The surface that the binder covered on bacterial small ribosomal subunit protein bS6 was a beta-sheet face with its adjoining loops, where methionines and aromatic rings lay among charged side chains.

Target sequence: MKSYECMLVVNPETKKDELEKLFNKIETLIAKEGGTLEGLKEWGLRRLAYPIDKHKEAFYYILYFGASKNIIPELEGLLRISLPILRYMTTKKFELIKAKDNKKNKGTGSEDNVESEETASNPSEE

Starting binder, a helical miniprotein of 72 residues: SPERERYLLKIDYARLKLLEIIEFLKGTEYGEKAVKLAESFMKADPEENEKTFPKQFKEIMPDLFYYLFINN

All structures and binding outcomes here were computed predictions, not measurements.

The binder's first helix lay across the sheet, setting Y13 and L16 against target M7 and I62, while its fourth helix met target F94. Each mutant was built on the best design so far, called the reference, and compared with it. Substitutions always refer to the binder.

The first mutant, E47Q + N71D, changed a third-helix glutamate with no lasting target contact and a loop asparagine that grazed target E111. The predicted effect was neutral. The binder shifted, but neither new residue engaged the target, suggesting that both lay outside the working interface.

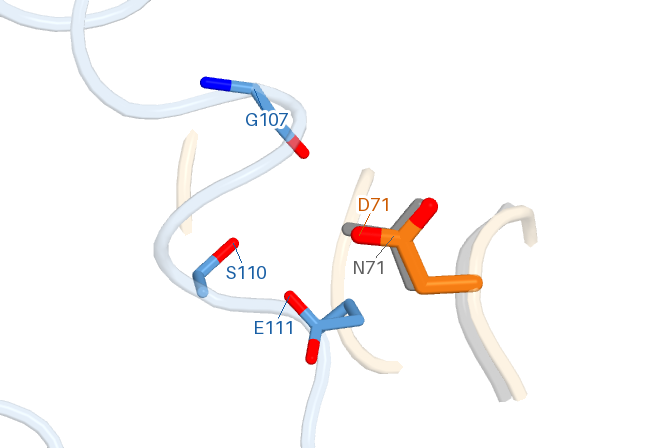
N71D near target G107, S110 and E111, with the old side chain gray, the new one orange and target residues blue. Throughout, dashed lines are the polar contacts of just the one model drawn; a bond that most other predictions lack is treated as absent in the text.

P62E + Y67L altered the fourth helix, where P62 brushed target K103 and Y67 hydrogen-bonded to target T91 while resting on K92 and F94. The pair was predicted to be harmless. Both positions lost their contacts, but binder K17 and F24 reached target F94 and L96, perhaps compensating.

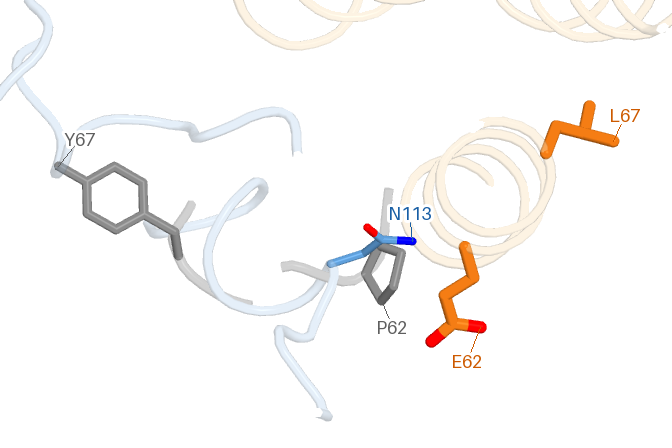
P62E + Y67L, shown with target N113.

I60W put a large ring in place of a third-helix isoleucine that only skimmed target K103. The mutant ranked level with the reference. The tryptophan found no stable partner, so its extra surface apparently went unused.

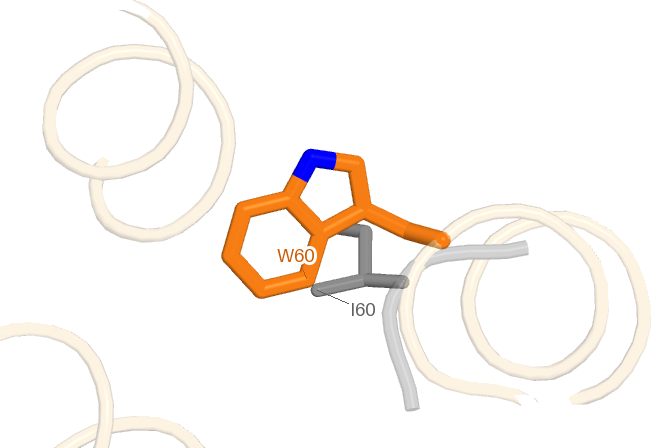
I60W, with no target residue close enough to draw.

E20V replaced a first-helix glutamate that leaned on target W43. It scored below the reference, and no reliable binding pose emerged. Valine is shorter and less favorable in helices, and either property could have mattered.

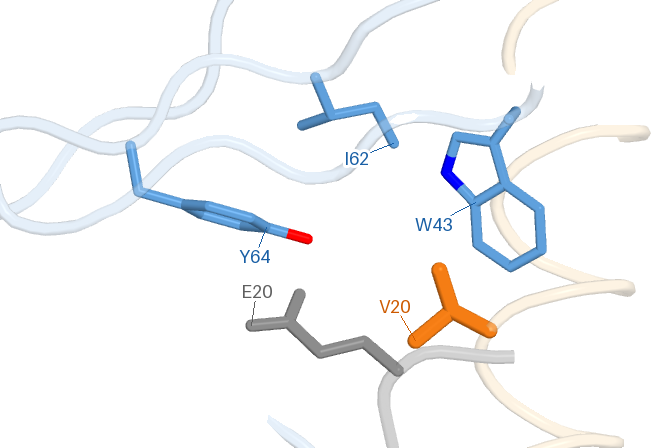
E20V among target W43, I62 and Y64.

Y13T exchanged the first-helix tyrosine that hydrogen-bonded to target E5 and nestled against M7, I62, M89 and T91. The predicted effect was strongly negative. The binder could no longer be placed with confidence, probably because threonine was too small to cover this largely nonpolar patch or reach the glutamate.

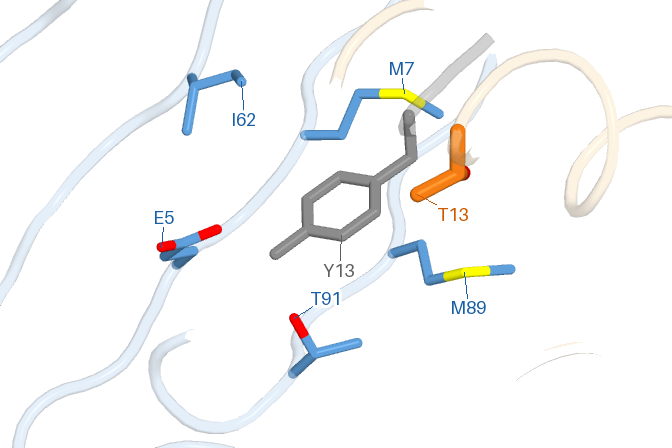
Y13T facing target E5, M7, I62, M89 and T91.

N71H returned to the loop asparagine in glancing contact with target E111. The ranking hardly moved. Like aspartate before it, histidine made no persistent contact, and the starting design remained the reference.

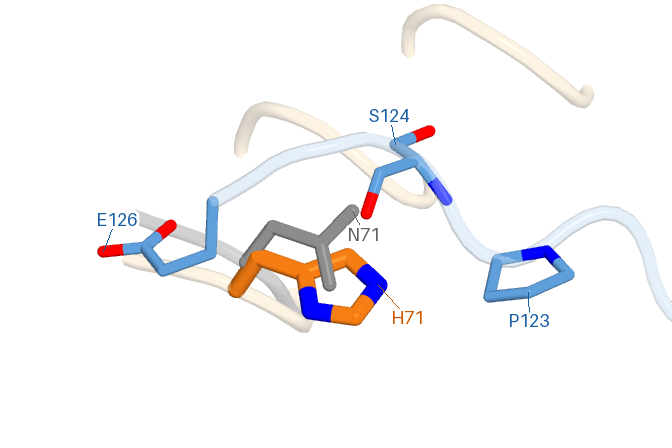
N71H with target P123, S124 and E126.

L25F changed a leucine in the loop after the first helix, which scarcely reached target K100. This mutant ranked far higher and became the reference. The phenylalanine settled on target L96, and in the shifted pose binder R15 hydrogen-bonded to the backbone of target R47, although binder L8 and L9 lost some packing. The broad ring plausibly gave the binder a hydrophobic hold on the target's loop.

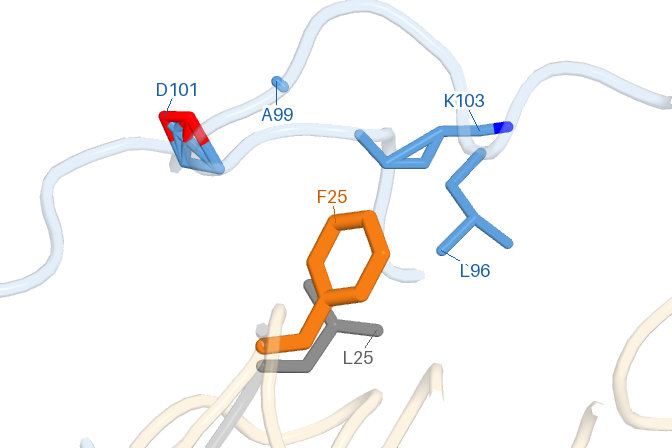
L25F near target L96, A99, D101 and K103.

F25L + N49W swapped the ring on target L96 back to leucine and replaced a third-helix asparagine that had no regular partner. The result scored far below the reference. L25 did not hold the target, although W49 lay against target L48 and A49. Given the previous mutant, losing the phenylalanine was the likely cause, and new packing elsewhere did not make up for it.

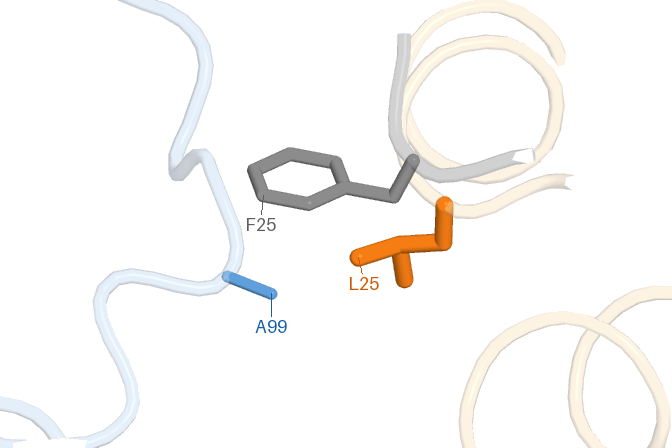
F25L beside target A99.

In L9Y + Y13F, both on the first helix, the original leucine touched target R87, and the original tyrosine hydrogen-bonded to target E5 and T91. Together the substitutions were predicted to be very harmful. Y9 still met R87, and F13 kept its packing on target M7, M89 and T91, but the hydrogen bonds vanished, as did the salt bridge from binder E5 to target R87. The missing hydroxyl, the added bulk at position 9, or both could have been responsible.

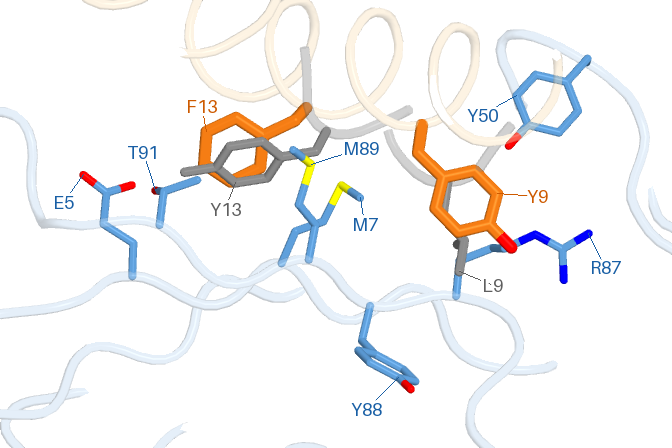
L9Y + Y13F with target residues including E5, M7, R87, M89 and T91.

F24K introduced a charge where a first-helix phenylalanine rested on target L96. It ranked far lower. Lysine only grazed that leucine, and as the binder moved, its E20 lost a hydrogen bond to target Y64. This reference seemed to depend on the ring's nonpolar contact.

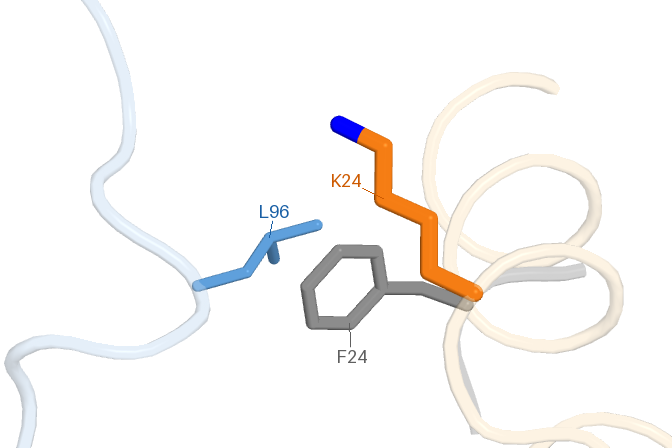
F24K next to target L96.

D12A shortened a first-helix aspartate that touched target M7 and hydrogen-bonded to Y60. The predicted effect was positive, and the substitution joined L25F in the reference. Alanine kept only the M7 contact, while binder L9, Y13 and L16 regained packing on target M7, I62 and R46, respectively. Burying a charge is costly, so removing one beside a methionine may have been worth more than the hydrogen bond.

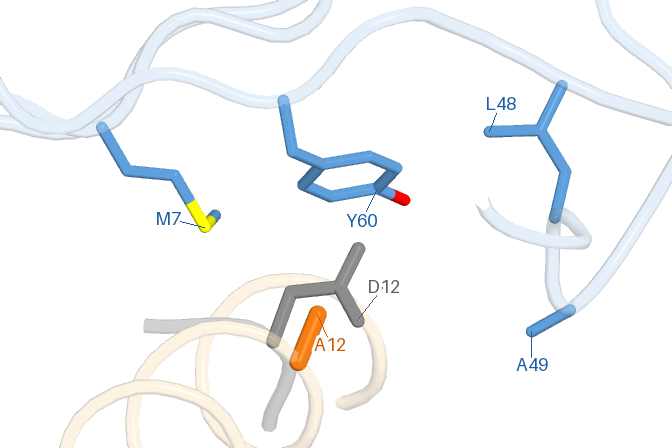
D12A among target M7, L48, A49 and Y60.

Y30R replaced a second-helix tyrosine that lightly touched target A99. It scored about the same as the reference and was not kept. Arginine lay against target I97 and hydrogen-bonded to its backbone; the contacts did not explain why this brought no gain.

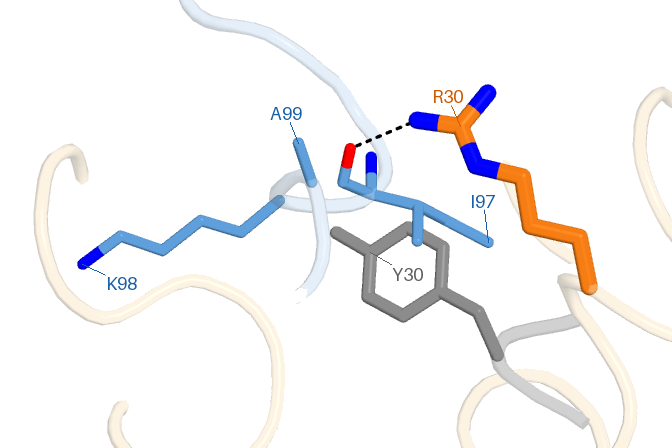
Y30R alongside target I97, K98 and A99.

F25I substituted a branched aliphatic side chain for the loop phenylalanine on target L96. The mutant fell far below the reference. Isoleucine made no lasting contact, and binder E23 lost its salt bridge to target K41. Since leucine had also fared poorly here, the position apparently needed the ring's reach or shape as well as hydrophobicity.

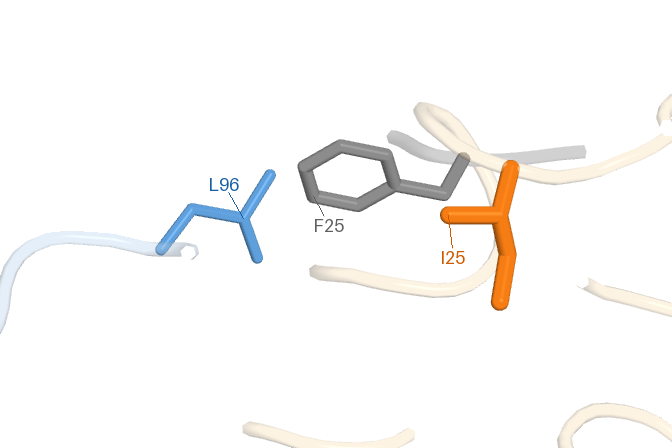
F25I opposite target L96.

F24K + Y67E replaced two aromatic residues, the first lying on target L96 and the second on target T91, K92 and F94. The combination was predicted to be helpful, and both substitutions entered the reference. K24 merely brushed target L96 and S110, and E67 retained only F94. However, binder F25 gained target I97, and binder Y30 settled against L96, hydrogen-bonding to its backbone. This closer fit around the loop may have offset the lost rings. F24K alone had ranked far lower, but that was before D12A, so the reversal could not be credited to Y67E alone.

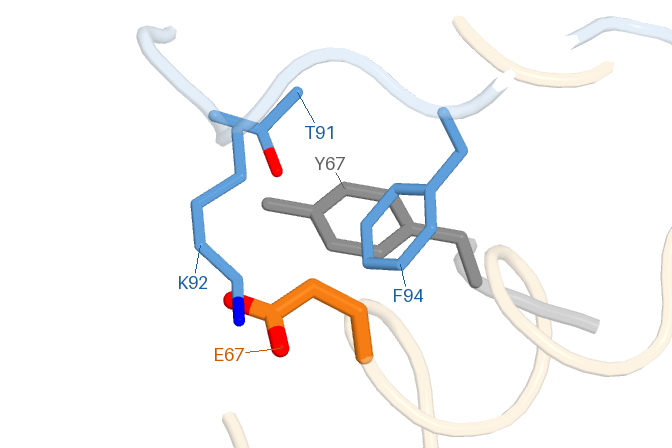
Y67E near target T91, K92 and F94.

E20N + L64Y changed the glutamate now spanning target W43 and L96, along with a fourth-helix leucine on target F94. A large negative effect was predicted, with no trustworthy pose. Shortening position 20 echoed E20V, but crowding by the new tyrosine was also possible.

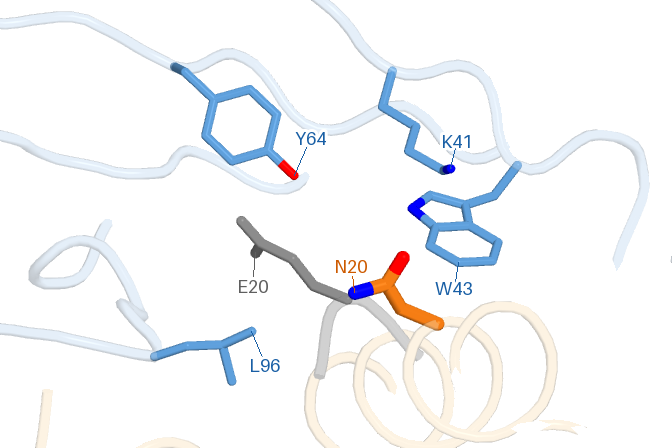
E20N with target K41, W43, Y64 and L96.

E23K reversed the charge of a first-helix glutamate that formed a salt bridge with target K41 and touched W43. This mutant ranked lower. The lysine kept neither contact, and binder Y30 came away from target L96. Replacing an attraction with two like charges probably unsettled the pose.

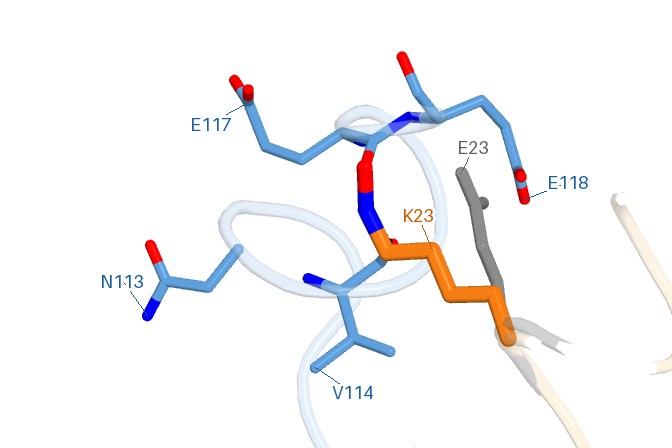
E23K with target N113, V114, E117 and E118.

L16G + F25G removed the leucine side chain seated among target M7, W43, R46, Y60 and I62, and the ring covering target L96 and I97. The pair scored far below the reference. G16 hardly reached W43 and R46, and G25 held nothing. Two hydrophobic contacts were stripped at once, and glycine may also have loosened the helix, so the share of each change was unclear.

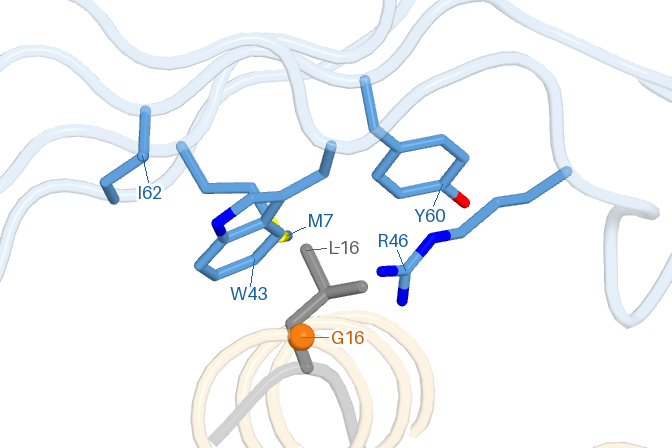
L16G over target M7, W43, R46, Y60 and I62.

I21L + M61D altered a first-helix isoleucine touching target L96 and a loop methionine lying across target F94 and L96. It was predicted to be highly harmful. L21 kept L96 and added target I97, whereas D61 only skimmed I97, and binder Y30 lost its hold on L96. A carboxylate facing nonpolar residues was the likelier cause, though neither substitution was tested alone.

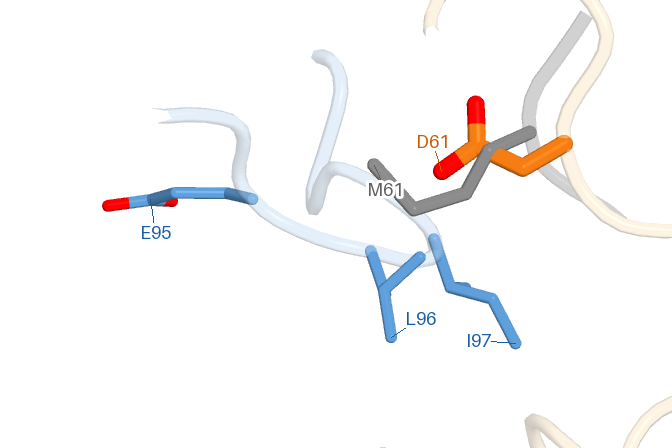
M61D near target E95, L96 and I97.

The best design overall carried D12A + F24K + L25F + Y67E. It ranked far higher than the start, and its interface was predicted with confidence.

Final sequence: SPERERYLLKIAYARLKLLEIIEKFKGTEYGEKAVKLAESFMKADPEENEKTFPKQFKEIMPDLFYELFINN

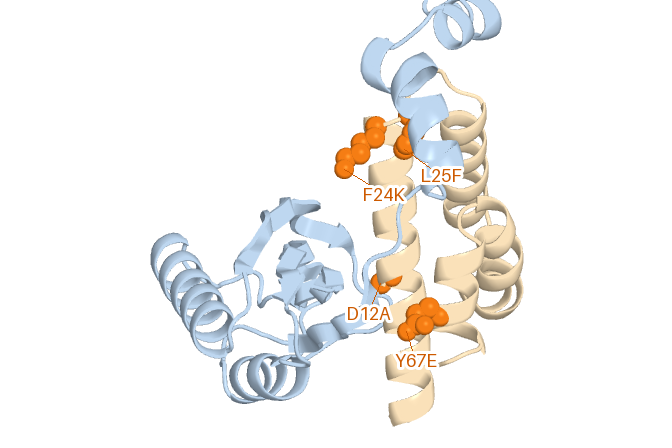
The whole final complex, with the target pale blue, the binder pale orange and side chains that differ from the start as orange spheres.

On the target's sheet, the predictions favored a helix with tyrosine at binder position 13, able to cover M7 and M89 while hydrogen-bonding to target E5, flanked by leucine at 16 and a small, uncharged alanine at 12. They preferred glutamates at binder 20 and 23, beside target W43 and K41. Against the target's F94, L96 and I97 loop, they favored phenylalanine at binder 25, accompanied by nonpolar residues at 21, 61 and 64, although those positions, like 16, were changed only in pairs.

The changes to avoid, by the same predictions, were shrinking the hydrophobic anchors, shortening binder position 20, placing a positive charge opposite target K41, and probably putting an acid at binder 61. Lysine at binder 24 depended on the surrounding substitutions, while the changes tried at peripheral positions 47, 60, 62 and 71 offered no predicted benefit.